The starting design is a 94-residue minibinder that lays its third and fourth helices against a bacterial endonuclease domain-containing protein. The structures and binding effects described here are all computed, and none has been measured.

Target sequence: MELTNRARELRNNPTDAEAKLWQALSARKVAGARFNRQVKIEPFICDFVARTPKLIVEIDGGQHALQTERDSSRTSHLESKGYRVIRFWNNEVLGHLDGVVAEIERALAELPSPNPSRKREGN

Starting binder: SPEDNKPGYLTEAEIDAKLAAIRAKLKAGEEIPEADLEEIFARMSVSHIYRFMRKLKDIIKDLLKTASPEEKAAYTAFFEKSRDLMDVFIALKQ

Binder residues Y50, M53, R54, K57 and F79 gather around the target's W89. Helix 3 runs from target H96 at one end to the loop carrying target L66 at the other, while helix 4 faces the target's R8 and R11. Each variant is compared with the parent sequence, the best design up to that point.

## Variant 1: R83E

Binder R83, on helix 4, hydrogen-bonds to the backbone of target G62 and lies against target R11. Changing it to glutamate is predicted to be highly advantageous, and E83 enters the parent sequence.

The glutamate stays beside target R11 and forms hydrogen bonds to target H64 and W89. The likeliest benefit is that the binder no longer holds a positive charge next to an arginine.

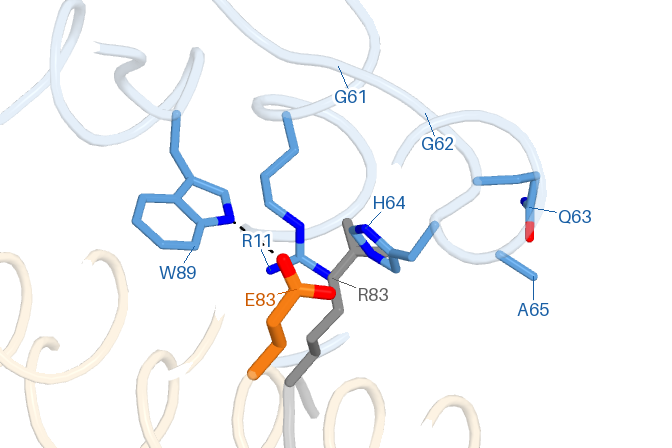
R83E near target R11, G62, H64 and W89, with the old side chain in gray, the new one in orange and target residues in blue. The close-ups each come from a single predicted structure, whose polar contacts are dashed; some don't hold up in repeat predictions, and the text doesn't count them.

## Variant 2: E38K+Y50F

Binder E38, on helix 2, has no lasting contact with the target, whereas Y50, on helix 3, rests against target W89, E92 and H96. The pair is predicted to be damaging and is dropped.

Phenylalanine keeps the tyrosine's neighbours, but binder S47 loses its hydrogen bond to target H96. Either the missing hydroxyl or the charge reversal could be responsible.

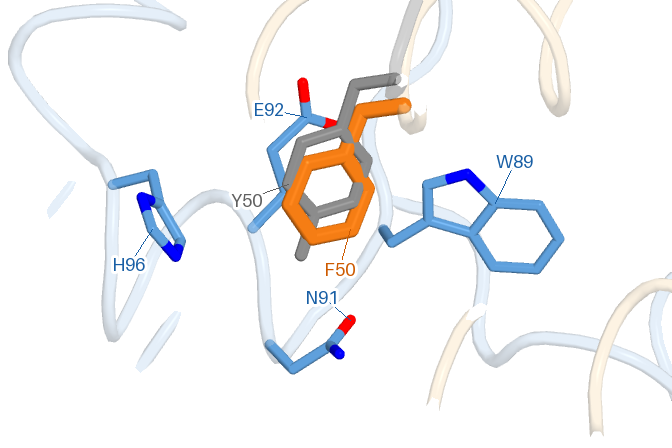
Y50F among target W89, N91, E92 and H96.

## Variant 3: M53Q

The binder's M53 reaches from helix 3 to the ring of target W89. Glutamine here is predicted to be damaging, so methionine stays.

Q53 still meets the tryptophan, but a polar amide is probably a poorer cover for it than a greasy thioether. Binder E83 also loses its hydrogen bond to that tryptophan, and binder D84 its salt bridge to target R8.

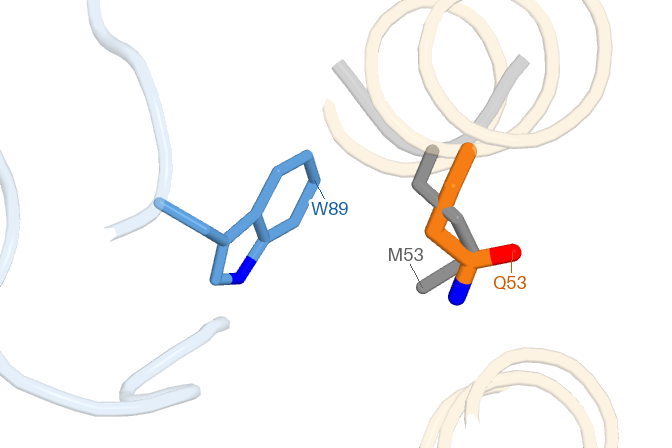
M53Q beside target W89.

## Variant 4: R54N

On helix 3, binder R54 stretches across target F88 and W89 and pairs with target E92. The much shorter asparagine is predicted to be advantageous and is carried forward.

N54 gives up the salt bridge and instead hydrogen-bonds to target W89 and the backbone of target R87. Binder Y50 now forms a hydrogen bond to target N91 as well. A compact amide seems to suit this stretch of strand better than a long, flexible cation.

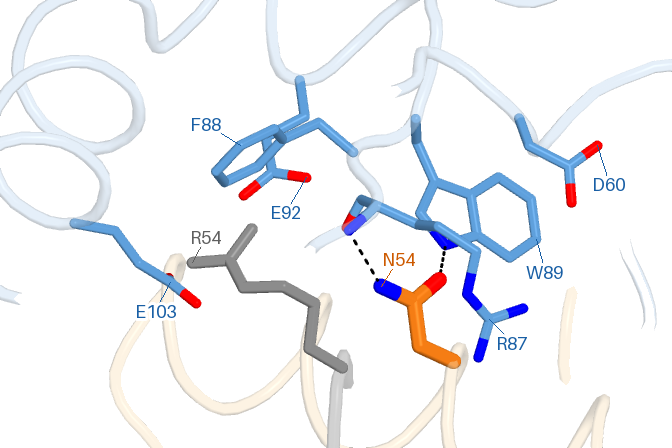
R54N with target R87, F88, W89 and E92.

## Variant 5: Y50F+A91L

Binder Y50 offers its hydroxyl to target N91, while binder A91, on helix 4, makes no persistent contact. Together these changes are predicted to be severely damaging, and neither is kept.

The ring holds its place, but the bond to target N91 is gone, as is the salt bridge from binder D58 to target R87. The hydroxyl is the natural suspect, although this variant cannot clear the leucine.

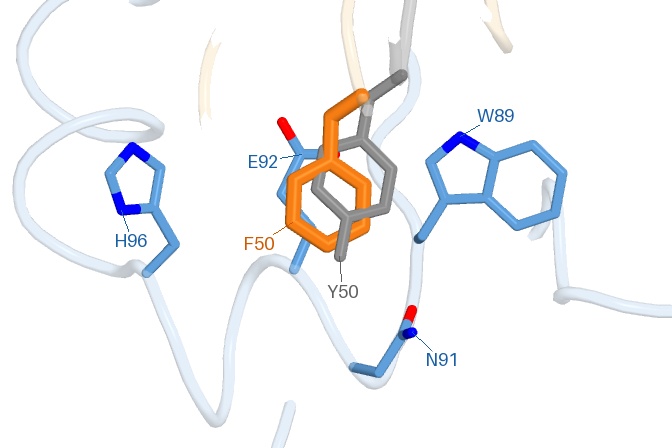
Y50F facing target W89, N91, E92 and H96.

## Variant 6: K57Y+D58Q

Midway along helix 3, binder K57 and D58 form salt bridges with target D60 and R87, respectively. Making both neutral is predicted to be very damaging, and the parent sequence stands.

Y57 leans on target A65 and L66, Q58 finds no regular partner, and the binder shifts on the target. The charge pairs may hold the helix in register, though the tyrosine's bulk could also displace it.

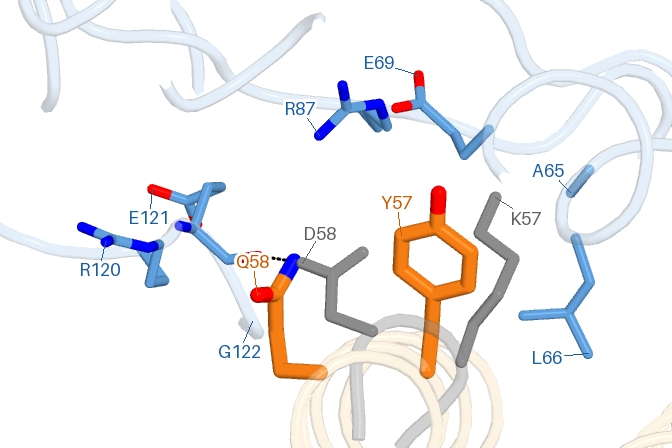
K57Y+D58Q near target A65, L66, E69 and R87.

## Variant 7: M53L

Binder M53, against target W89, becomes leucine, which is hydrophobic too but branched. This is predicted to be damaging and is not adopted.

L53 still touches the tryptophan, while binder D58 parts from target R87. Methionine's slender, flexible chain may follow the ring more closely, but the contacts alone do not settle it.

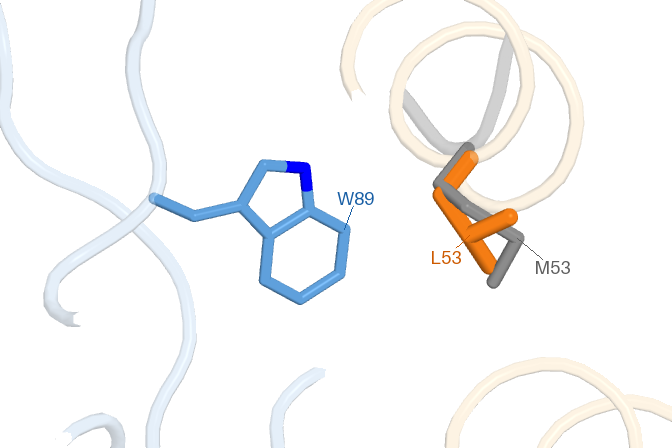
M53L against target W89.

## Variant 8: S47A+N54R

Binder S47, early in helix 3, hydrogen-bonds to target H96, and N54 does the same with target W89 and the R87 backbone. The variant is predicted to be damaging, so both residues remain.

A47 has no stable contact, and R54 returns to target F88, W89 and E92. The binder moves, and its D58 separates from target R87. The regained salt bridge apparently does not repay the losses, which cannot be divided between the changes here.

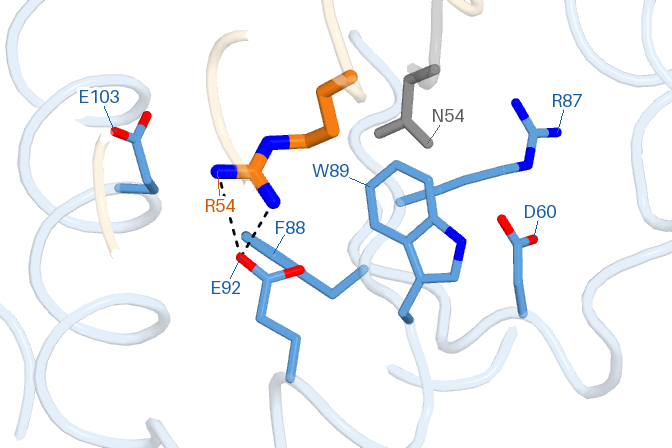
N54R alongside target R87, F88, W89 and E92.

## Variant 9: V46T+K65N

These positions lie at opposite ends of helix 3, where binder V46 contacts target H96 and binder K65 only grazes target S72. The combination is predicted to be advantageous, and both changes join the parent sequence.

T46 stays against target H96, and binder Y50 and I90 now close in on that histidine as binder S47 releases it. Binder N65 has no consistent partner. Better enclosure of the histidine could explain the gain, but neither change is tested alone.

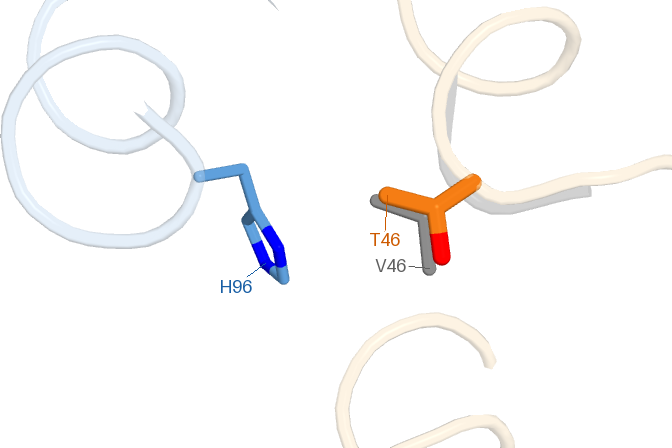
V46T next to target H96.

## Variant 10: Y50F

Binder Y50 now lies among target W89, N91, E92 and H96, hydrogen-bonded to the asparagine. Removing just its hydroxyl is predicted to be severely damaging, and tyrosine is retained.

F50 touches the same residues without making that bond, and neighbouring binder R51 loses its salt bridges to target E92 and E103. With the change isolated, the hydroxyl clearly matters in this parent sequence, probably by fixing how this part of the helix sits.

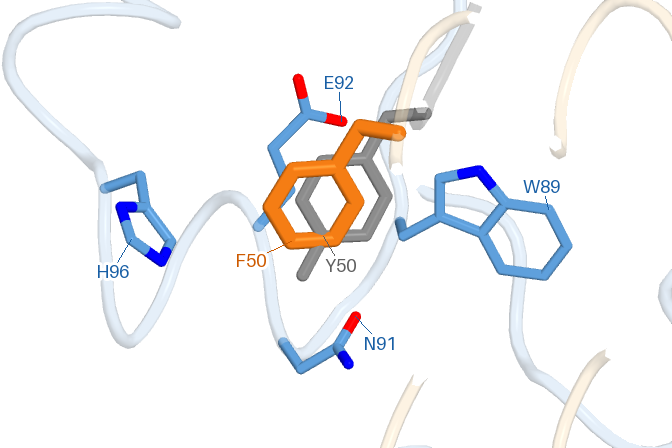
Y50F surrounded by target W89, N91, E92 and H96.

## Variant 11: N54T+D58E

Both binder residues engage target R87, with N54 at its backbone and D58 at its charged side chain. Changing them together is predicted to be highly damaging, and the variant is set aside.

T54 keeps a hydrogen bond to target W89 but not to the backbone, and E58 holds no salt bridge despite its charge. Binder K61 also lets go of the backbone at target L66 and T68. Side-chain length and geometry seem to count here, beyond polarity.

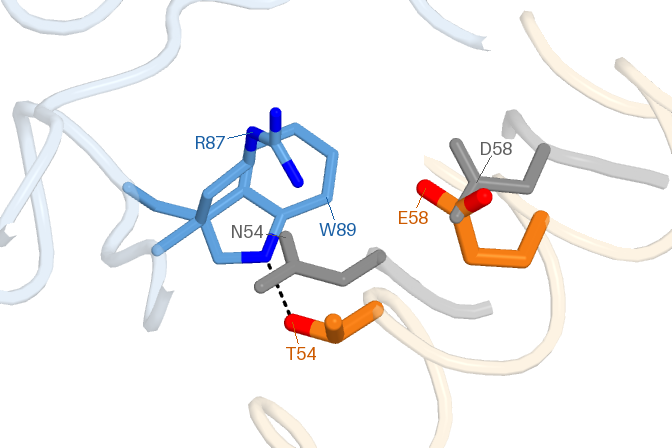
N54T+D58E with target R87 and W89.

## Variant 12: M53K

Lysine replaces binder M53 beside target W89, keeping an unbranched chain and adding a charge. The change is predicted to be very damaging and is discarded.

K53 still lies along the ring, but hydrogen bonds from binder Y50 to target N91 and from binder N54 to the target R87 backbone disappear. Accommodating a charge in this nonpolar spot probably disturbs its neighbours.

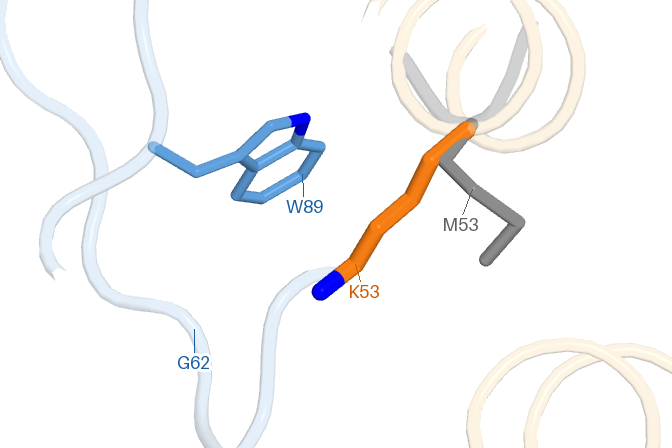
M53K near target G62 and W89.

## Variant 13: N54R+M86H

Binder N54 hydrogen-bonds to target W89 and the R87 backbone, and binder M86 meets the same tryptophan from helix 4. This pair is predicted to be severely damaging, leaving the parent sequence as it is.

The binder cannot be placed reliably, so there are no new contacts to interpret. Disturbing the tryptophan's surroundings from both helices may be more than the interface can absorb.

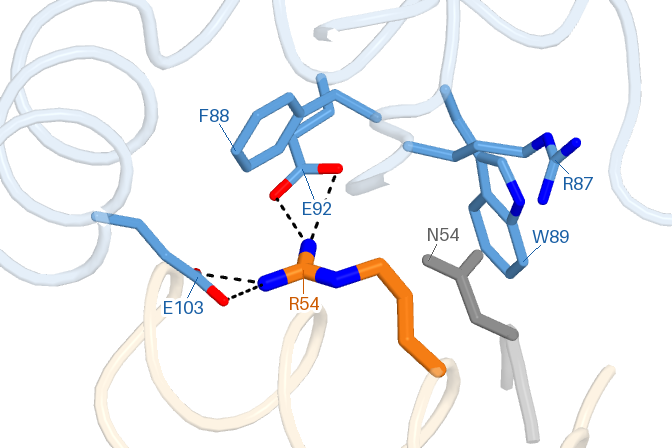
N54R shown with target R87, F88, W89, E92 and E103.

## Variant 14: N54R

Here only binder N54 changes, at its site by target R87 and W89. Arginine alone is predicted to be damaging, and asparagine stays.

R54 again covers target F88 and W89 and pairs with E92, but the asparagine's hydrogen bonds go, along with that from binder Y50 to target N91. This mirrors variant 4. The penalty is smaller than in variant 13, suggesting that M86H adds harm there.

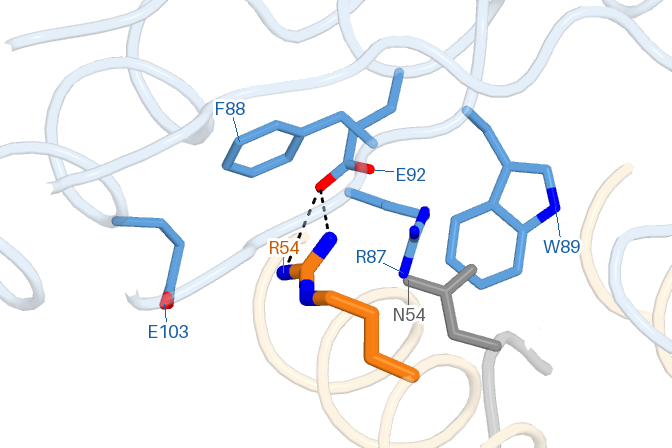
N54R across from target R87, F88, W89, E92 and E103.

## Variant 15: T46V+E83T

Binder T46 sits against target H96, while E83 by now only brushes target R11, G62, A65 and W89. The double change is predicted to be highly damaging and is not kept.

V46 still contacts the histidine, though binder Y50 no longer does, and T83 settles against target Q63. Losing the negative charge near target R11 may cost more than the light contacts imply, but position 46 could share the blame.

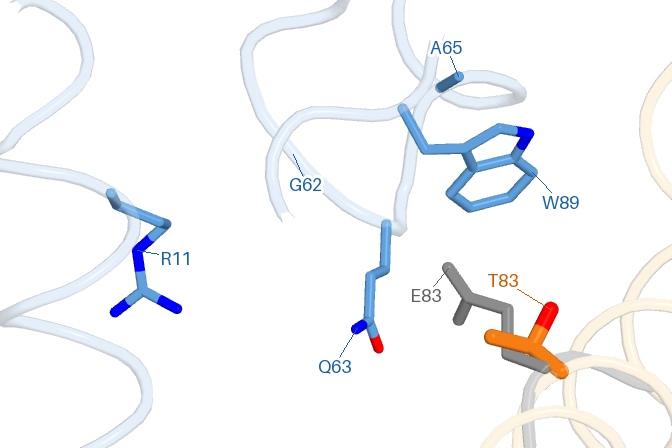
E83T among target R11, G62, Q63, A65 and W89.

## Variant 16: N54I

Isoleucine puts a branched hydrocarbon where the amide of binder N54 bonds to target R87 and W89. It is predicted to be very damaging, so the parent sequence is unchanged.

I54 touches both target residues but its side chain can hydrogen-bond to neither, and binder Y50 loses its bond to target N91. Taken with arginine and threonine, this suggests that the site favors asparagine's particular bonding geometry over simple filling.

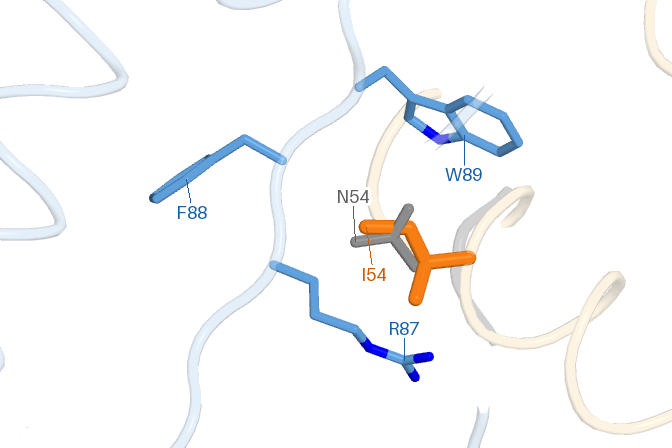
N54I beside target R87, F88 and W89.

## Variant 17: L64Q

Binder L64, late in helix 3, makes only glancing contact with target L66. Glutamine is predicted to be damaging, and leucine is retained.

Q64 meets that residue just as lightly, so the local contact does not explain the result. The effect may be indirect, since binder Y50 leaves target H96 and binder D58 loses its bridge to target R87.

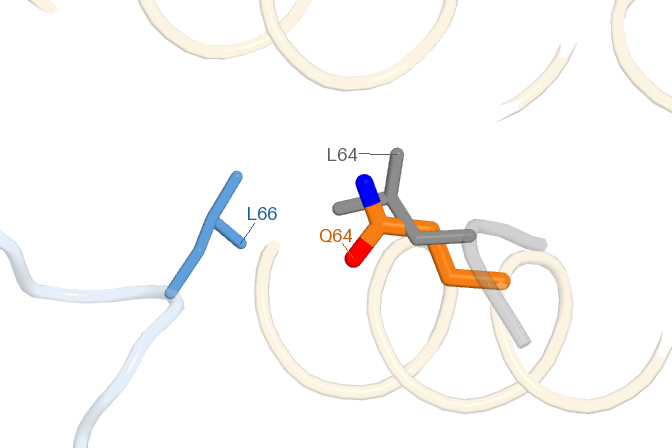
L64Q near target L66.

## The resulting design

The best design is variant 9, which carries V46T+R54N+K65N+R83E. Relative to the start, this set of changes is predicted to be highly advantageous, and the interface is modelled with confidence.

Final binder: SPEDNKPGYLTEAEIDAKLAAIRAKLKAGEEIPEADLEEIFARMSTSHIYRFMNKLKDIIKDLLNTASPEEKAAYTAFFEKSEDLMDVFIALKQ

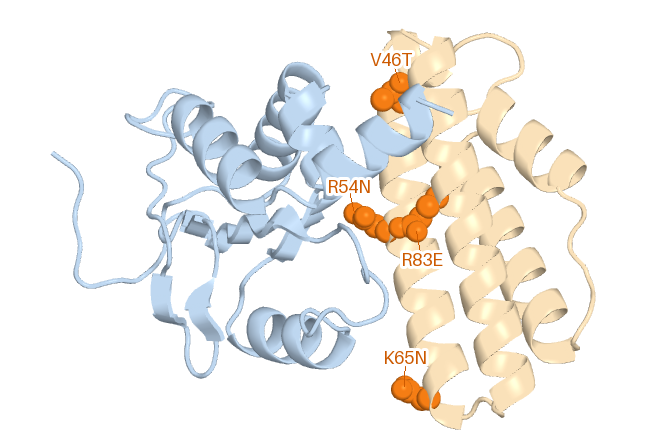
The final complex, with the target in pale blue, the binder in pale orange and side chains that differ from the start as orange spheres.

## What this target wants

The predictions favor a binder that surrounds target W89 with nonpolar side chains, here M53, F79 and M86, and borders them with well-placed hydrogen bonds. These call for tyrosine at binder position 50, reaching target N91, and asparagine at 54, reaching target W89 and the R87 backbone.

Around that centre they favor complementary charges: binder R51 with target E92 and E103, binder K57 with target D60, binder D58 with target R87, and acids at binder positions 83, 84 and 87 facing target R8 and R11. At the ends, binder T46, Y50 and I90 enclose target H96, while binder I60 and K61 hold the loop at target L66.

The predictions argue against arginine at binder position 83, removing the hydroxyl at 50, glutamine, leucine or lysine at 53, a long or hydrophobic residue at 54, and glutamine at 64. The salt bridges at 57 and 58 also look worth preserving, although that evidence comes from paired changes.